The starting design was a 125-residue nanobody modelled against a cupin domain protein from Eubacteriales.

Target sequence: MNLNNNDIIKVANIDNIDEGKEIIAMNKKFKTICFVFDVGKGLPNHTHNGYASVLVYDGSVSLEFVNGEKYELNKGDFMPFDARIEHNVIARSKSKVLVTISESLAE

Starting nanobody: QVQLVESGGGSVQAGGSLRLSCAASGRTFSVFLYAWFRQAPGKERENVAVIFVSSGSTYYAESVKGRFTISRDNAKNTVYLQMNSLKPEDTAVYYCAANSDDGDGFSIEALVDYWGQGTQVTVSS

Folding the sequences together gives this model.
């Protein structure tokens, strides 16, 4: 396979992302997605076979795991987590968040 | 569903310019990126340019950087590829592409679910 330029390596300005989502970094090892969520919206329960982090650039979200742990995150909060544990991310106010996920772990 | 229709291909001598257009229609509200790909005879398809809908940020393959420009007219739901200083190695079928809602890959091509039919670009010496 001969893909030329599969990576996203560029300065991103999060202030310019006003709706939906945008991939702001991508390579073979991880990608970072900027999501803009209206209140009550977010990522429903899911898993990823790897590790992740959430950074709240603006607004507030909750992160809830199937084991019952729940974290309230506000602007400036950064939380790494094991994405293999089923979880969701729900905006408690209009929010802009950066989610980084690793490549899938080898089985 | 999203439909993509390319136009503007043709033949040009080296050093010339062409502008490709891609009209997008259908359920385009879920699209967050558009891209141009190309495939030369006997070669694998390659991404040449990407534009993100929200910020307007653009990305280019090294082989076309400085010569090609991707842009989008929001009002017309149309994506353009301006190709300047064309070389014979730019000869290929050019495809307009758009993402799926739930792309899970780690490459631009893995995120694409909608493809145009392609338009031929031929650059002669």
């Amino acid at each position: 396979m001969n893909l030329n330029n599969n990576d996203i390596i560029k300065v991103a300005n999060i202030d310019n992302i006003d709706e939906g989502k945008e991939i702001i970094a991508m390579n073979k090892k991880f990608k970072t997605i900027c999501f803009v969520f209206d209140v009550g919206k977010g990522l429903p329960n899911h898993t990823h076979n790897g590790y992740a982090s959430v950074l709240v650039y603006d607004g507030s979200v909750s992160l809830e795991f199937v084991n019952g742990e729940k974290y309230e995150l506000n602007k400036g909060d950064f939380m790494p987590f094991d994405a293999r544990i089923e979880h969701n991310v729900i905006a408690r106010s209009k929010s802009k968040v950066l989610v980084t996920i690793s490549e899938s772990l080898a089985e | 569903q999203v439909q993509l229709v390319e136009s503007g291909g043709g033949s040009v001598q080296a050093g010339g310019s062409l502008r490709l257009s891609c009209a997008a229609s259908g359920r385009t509200f879920s699209v967050f990126l558009y891209a141009w790909f190309r495939q030369a005879p006997g070669k694998e398809r390659e991404n040449v340019a990407v534009i993100f809908v929200s910020s307007g940020s653009t990305y280019y393959a090294e082989s076309v950087k400085g010569r090609f420009t991707i842009s989008r007219d929001n009002a017309k739901n149309t994506v353009y590829l301006q190709m300047n200083s064309l070389k014979p190695e730019d000869t290929a079928v050019y495809y307009c592409a758009a993402n799926s809602d739930d792309g899970d890959g780690f490459s631009i091509e893995a995120l694409v679910d909608y493809w145009g039919q392609g338009t031929q670009v031929t650059v002669s010496s």

Residues are numbered sequentially along each chain, without an antibody scheme. In the binder's CDR2, F52 rested against target I8, E22 and I23, while S54, S55 and T58 hydrogen-bonded to target D18, E19, E22 and K10. In CDR3, F106 lay among target F30, K31, I101, S102 and E103, and binder I108 and L111 covered target M26. CDR1 placed F32 against target K21 and I23.

All structures and effects described here were computed, and none was measured in an experiment. Each variant was made from the best design so far, called the parent, and compared with it.

The likely effect of D101Q+F106N was that predicted binding got much weaker. In the parent, the D101 backbone had bonded to target K21, and the F106 ring had occupied the site around target F30 and I101. The variant could not be placed reliably. A small, polar asparagine was probably a poor substitute for the ring, although the two mutations were not tested separately.

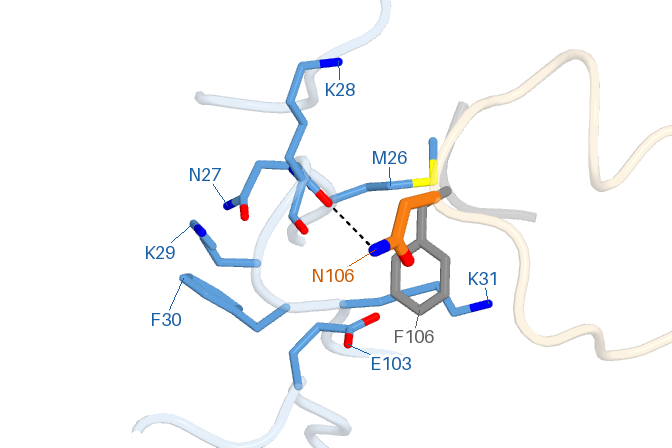
F106N beside target F30, K31 and E103, with the old side chain gray, the new one orange and target residues blue. Here and below, any dashes link polar atoms that lie close in one sampled model; some don't hold up in repeat predictions, and the text doesn't count them.

F52L+Y59G was predicted to render the binder far less potent than the parent. F52 had covered target I8, E22 and I23, and Y59 had leaned on target I8 and K10. No dependable binding geometry emerged, perhaps because removing both rings stripped too much nonpolar cover from target I8.

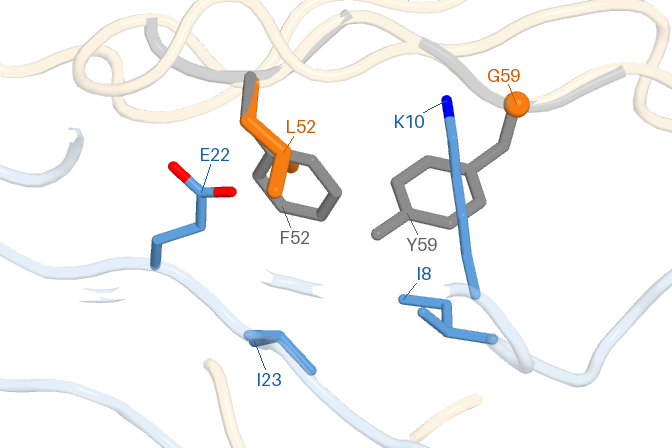
F52L and Y59G laid onto the parent's pose, with target I8, K10, E22 and I23.

The S57R+T58D mutations boosted computed affinity for the target. S57 had only grazed target E22. Arginine formed a salt bridge with it, lay against target A12 and I24, and hydrogen-bonded to the backbone of target K10, I23 and I24. D58 kept its predecessor's backbone bond to target K10 and added a salt bridge. Each new charge thus met an opposite one, a plausible source of the gain. Elsewhere, binder D104 paired with target K31, and binder D101 lost its bond to target K21. This variant became the parent.

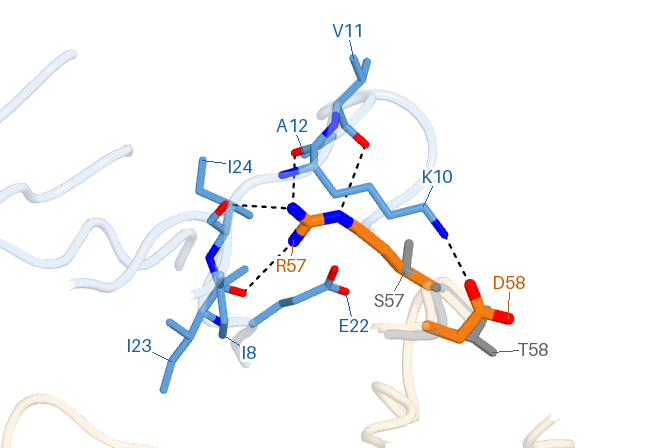
S57R and T58D with target K10, A12, E22, I23 and I24.

The expected effect of D58K+F106H+L111D was much weaker binding. The complex was too uncertain for its contacts to be read, but the old ones suggested three problems. Lysine put a positive charge where D58 had paired with target K10, histidine made the ring beside target F30 more polar, and aspartate replaced a leucine that had covered nonpolar target I23 and M26.

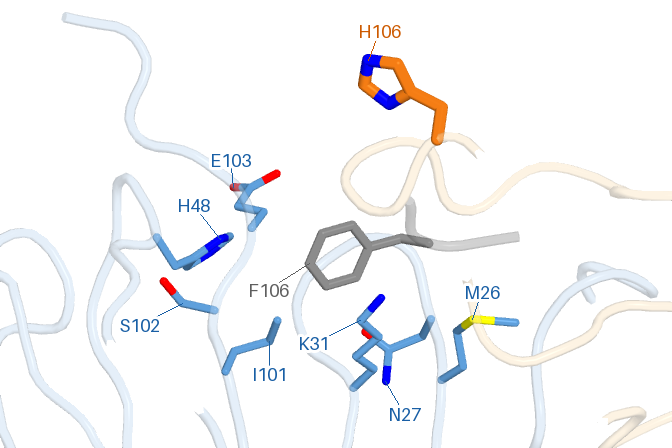
F106H laid onto the parent's pose, near target K31, I101, S102 and E103.

N99A+D102Y rendered the binder more potent than the parent in the model. Neither original residue had held a steady contact, and A99 made none either. Y102, however, settled against target K21, I33 and F35, and its backbone bonded to target K31. That lysine also gained a bond from the binder's G103 backbone while losing its salt bridge to D104. An aromatic ring suits such a largely nonpolar patch, though an indirect contribution from A99 could not be excluded. Both mutations were carried forward.

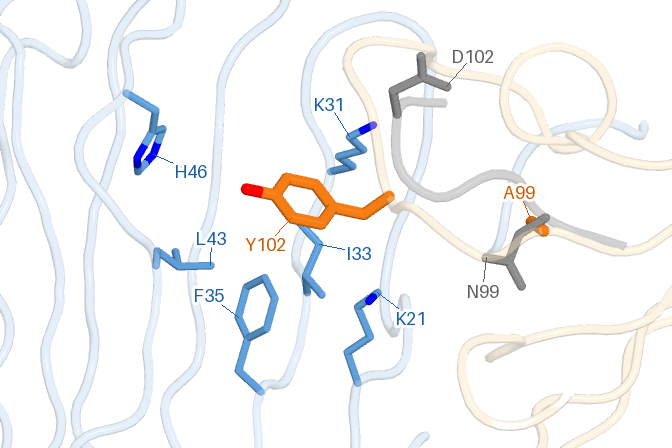
D102Y and N99A, with the old binder laid onto the new pose, near target K21, K31, I33 and F35.

The R57I+D104Q mutations compromised predicted affinity. Isoleucine has no charge and no side-chain hydrogen-bond donor, and it merely brushed target E22, giving up arginine's salt bridge and bonds to the target backbone. Q104 gained a hydrogen bond to target H48, and binder V50 and Y59 reached the target's N-terminus, but these additions apparently did not compensate.

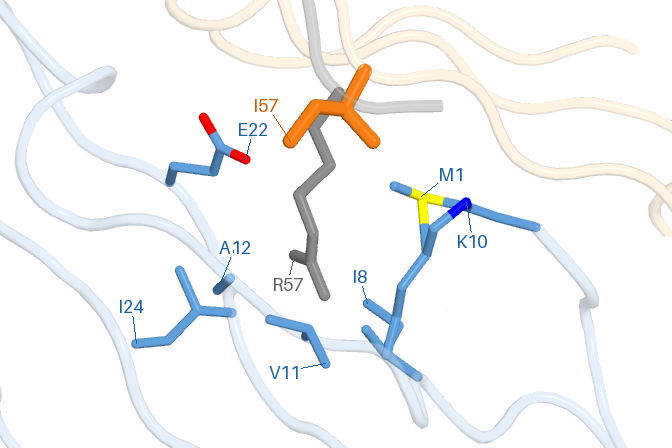
R57I with target K10, V11, A12 and E22.

The likely effect of F52R+S54I was that modelled binding got far weaker. No trustworthy pose was found. Arginine brought a charge to where F52 had met target I8 and I23, while isoleucine removed the hydroxyl that had bonded to the backbone of target D18 and E19. Either mismatch could have been responsible.

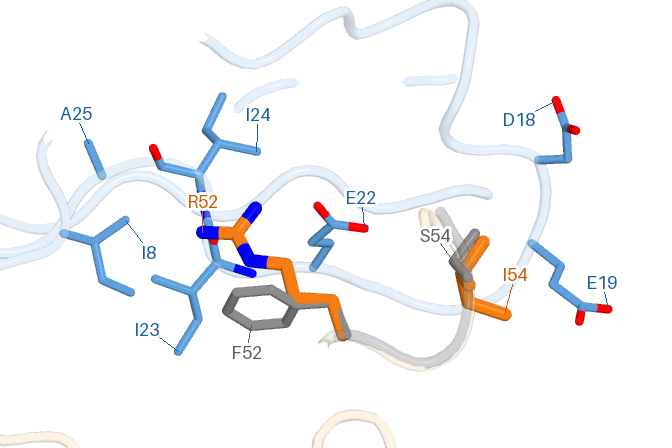
F52R and S54I laid onto the parent's pose, with target I8, D18, E19 and I23.

Y59V was predicted to make the binder more potent. In this parent, Y59 had hydrogen-bonded to the backbone of target D7, whereas valine only skimmed target I8 and K10. Binder R57 gained packing against target I24, while binder S54 and L111 lost theirs against target E19 and I23, respectively. These contacts did not readily explain the improvement. V59 joined the parent.

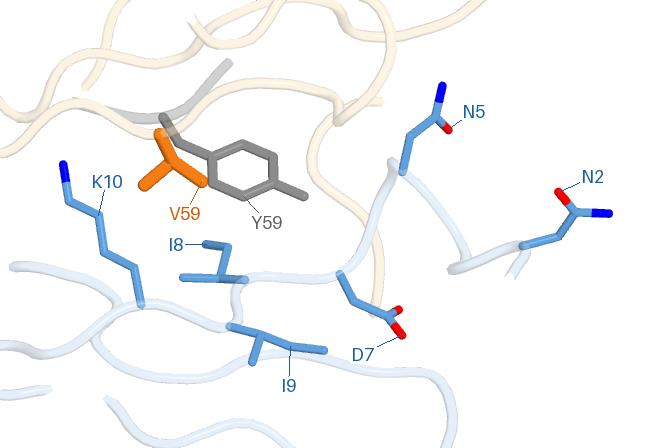
Y59V with target D7, I8 and K10.

The D58Y+F106H mutations severely compromised computed affinity. Y58 retained the backbone bond to target K10 but lost the salt bridge. H106 still met target F30 and found the backbone of target N27, yet it gave up the packing against target K31, I101, S102 and E103. One new hydrogen bond seemed a poor exchange for those combined losses.

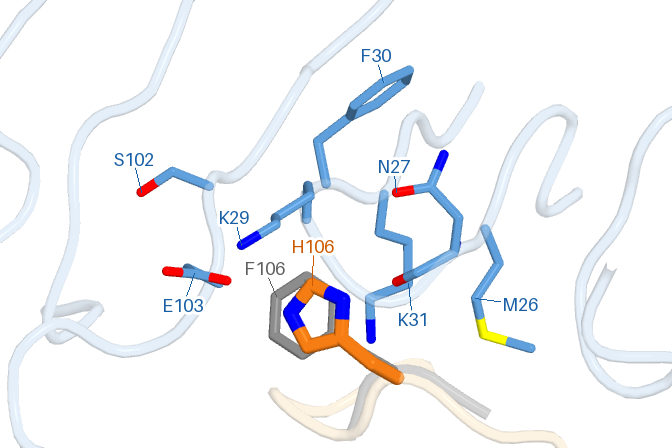
F106H with target N27, F30, K31 and E103.

The expected effect of S54D+R57L+G103D was that binding got much weaker. The model could not settle on an arrangement for the pair. S54 had bonded to the backbone of target E19, in an acidic stretch likely to repel aspartate, and leucine could not reproduce the polar bonds of R57. Replacing G103 may also have strained the loop beside target K31.

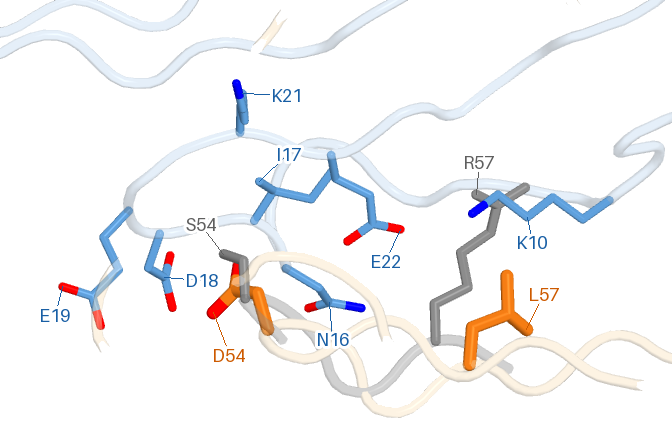
R57L and S54D with target K10, D18, E19 and E22.

F52M+S54R+S100R left the binder far less potent in the prediction. M52 made only glancing contact with target I8 and I23, R54 traded a bond to the backbone of target E19 for a salt bridge with that residue, and R100 found no steady partner. Neighbouring binder S55 lost its packing against target N16 and its backbone bond to target E22. Even favorable charge pairing apparently could not offset a looser CDR2.

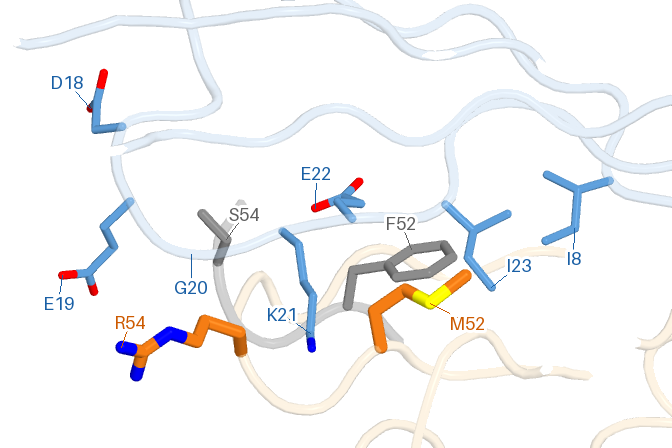
S54R and F52M with target I8, E19, E22 and I23.

The R57Y+S100P mutations sharply reduced predicted affinity. Tyrosine scarcely reached target E22 and reproduced none of arginine's bonds, while proline lost the faint contact of S100 with target K21. Binder S55 again loosened, and D58 lost its salt bridge to target K10. Bulk alone seemed insufficient at position 57, though proline may have done separate harm.

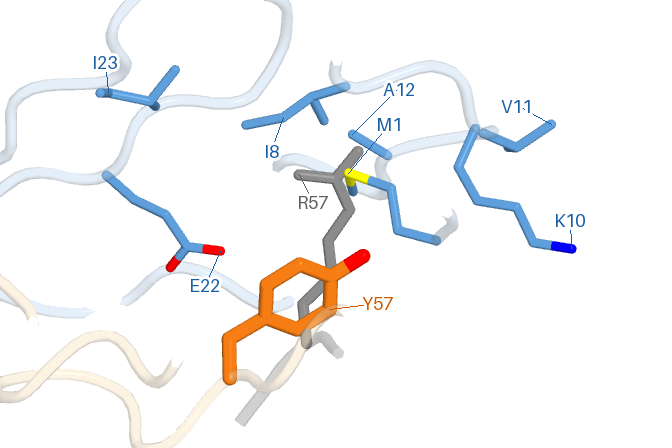
R57Y with target K10, V11, A12, E22 and I23.

The likely effect of G105S was that predicted binding got neither stronger nor weaker. Both residues bonded to target K31 through their backbone, an interaction that needs no particular side chain as long as the loop keeps its shape. The parent retained glycine.

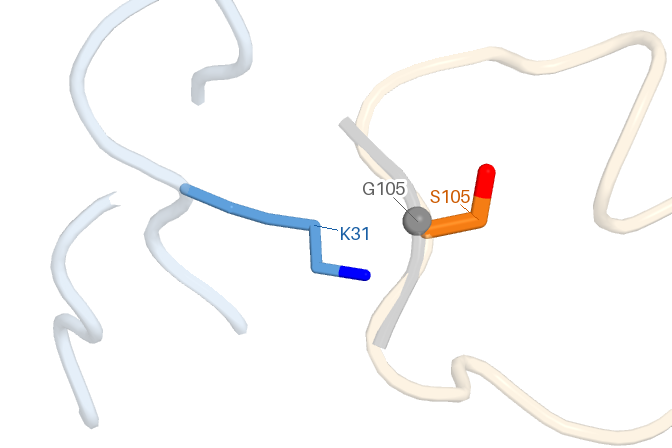
G105S beside target K31.

D58N was predicted to leave the binder about as potent as the parent. Asparagine preserved the backbone bond to target K10 and replaced the salt bridge with a hydrogen bond. A neutral polar partner therefore appeared to serve this lysine about as well as a charged one. The mutation was not kept.

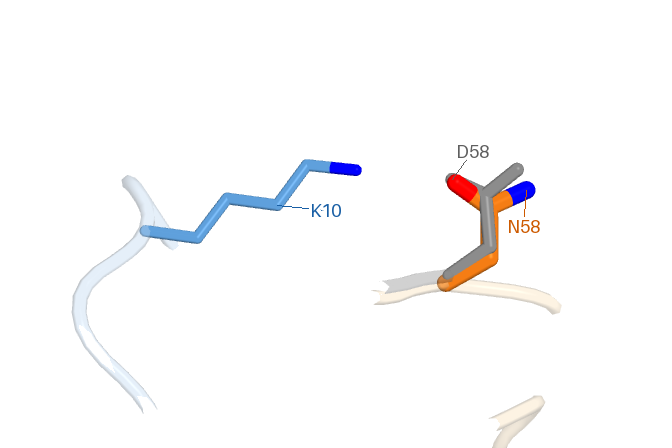
D58N beside target K10.

The S54E+L111I mutations greatly compromised modelled affinity. E54 lost serine's bond to the backbone of target E19, and I111 made only light contact with target M26, where leucine had packed. Binder S55 and R57 also lost contacts. Glutamate was plausibly too long and too acidic for its site, but the altered branching at position 111 could have contributed.

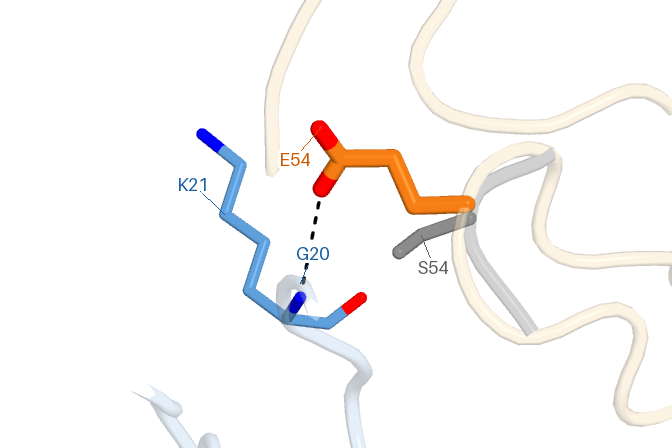
S54E, with the old binder laid onto the new pose, near target G20 and K21.

The expected effect of R57F+Y102D was far weaker binding. F57 rested on target K10 without arginine's hydrogen bonds or salt bridge, and D102 left the patch formed by target K21, I33 and F35. Binder D101 and D104 gained salt bridges to target K21 and K31, but these seemed worth less than the closely fitted contacts that were lost.

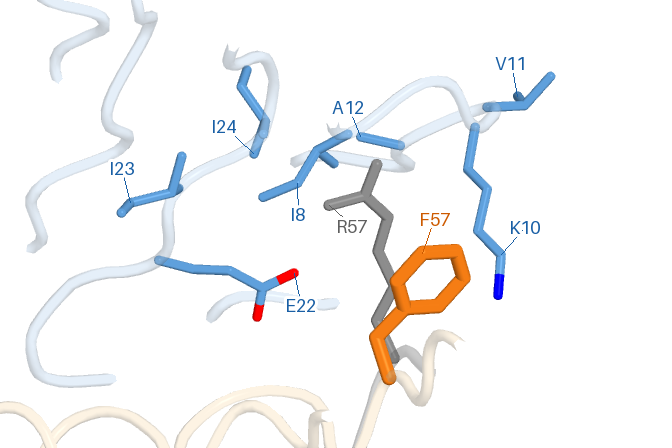
R57F with target K10, A12, E22 and I24.

S55G+R57S+G105Y was computed to render the binder much less potent, and its position on the target became uncertain. The CDR2 mutations removed two side chains that had bonded to target E22. Tyrosine at position 105, where serine had been tolerated, might also have crowded the loop near target K31.

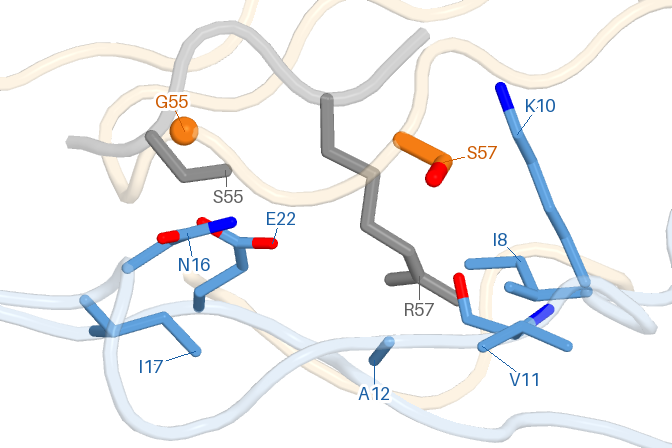
R57S and S55G laid onto the parent's pose, with target K10, A12, N16 and E22.

The F32Y+G103N+G105S mutations boosted predicted affinity. Y32 stayed against target K21 but no longer covered target I23, and N103 and S105 kept the backbone bonds to target K31. Binder D104 gained packing against target H48, while Y102 lost its backbone bond to target K31. These changes offered no clear explanation. Replacing two glycines may have stiffened CDR3, although G105S alone had been neutral. All three mutations passed into the parent.

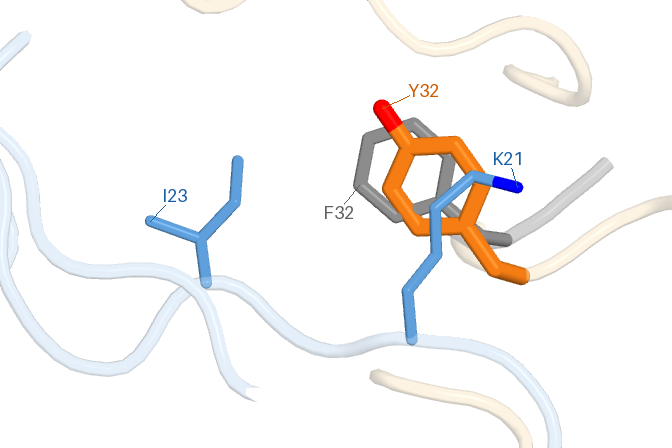
F32Y with target K21 and I23.

The likely effect of Y102A+I108V was that computed binding got much weaker. Y102 had covered target K21, I33 and F35, and I108 had touched target I8 and M26. With both side chains shortened, no reliable complex was obtained, consistent with a need for nonpolar bulk at one or both sites.

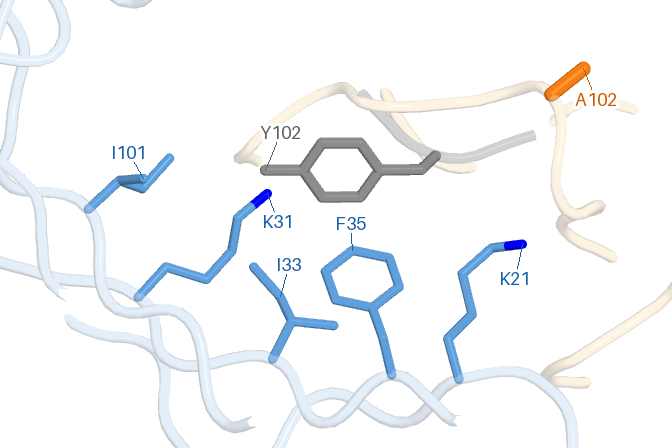
Y102A laid onto the parent's pose, with target K21, I33 and F35.

The best design overall carried F32Y+S57R+T58D+Y59V+N99A+D102Y+G103N+G105S. It was predicted to bind far better than the starting design, and its interface was modelled with confidence.

Final nanobody: QVQLVESGGGSVQAGGSLRLSCAASGRTFSVYLYAWFRQAPGKERENVAVIFVSSGRDVYAESVKGRFTISRDNAKNTVYLQMNSLKPEDTAVYYCAAASDYNDSFSIEALVDYWGQGTQVTVSS

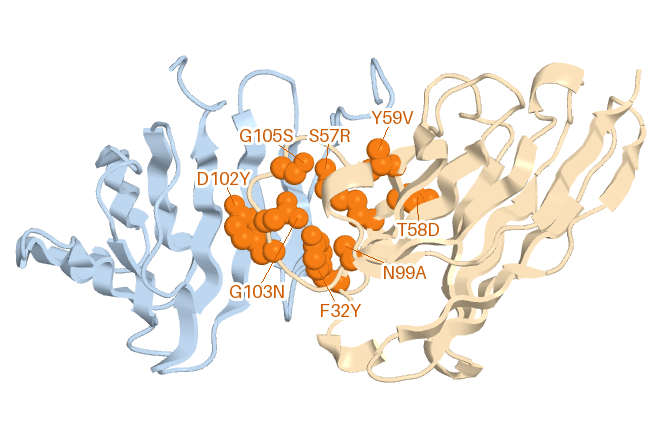
The whole final complex, with the target pale blue, the binder pale orange and side chains that differ from the start as orange spheres.

The predictions favored a binder that held this target with a largely polar CDR2 and an aromatic CDR3. In CDR2, they favored arginine at 57, reaching both target E22 and the nearby backbone, small serines at 54 and 55, and phenylalanine at 52 over target I23. Position 58 accepted aspartate or asparagine opposite target K10, and valine was preferred to tyrosine at 59. In CDR3, they favored tyrosine at 102 against target I33 and F35, phenylalanine at 106 against target F30 and I101, and a nonpolar residue at 108 over target M26, with the backbone at binder positions 103 and 105 bonding to target K31.

The changes to avoid were replacing R57 with a hydrophobic or short residue, enlarging or charging position 54, and exchanging the rings at 52, 102 or 106 for smaller or more polar side chains. These warnings came from combined mutations, so they were best supported where different variants pointed to the same position.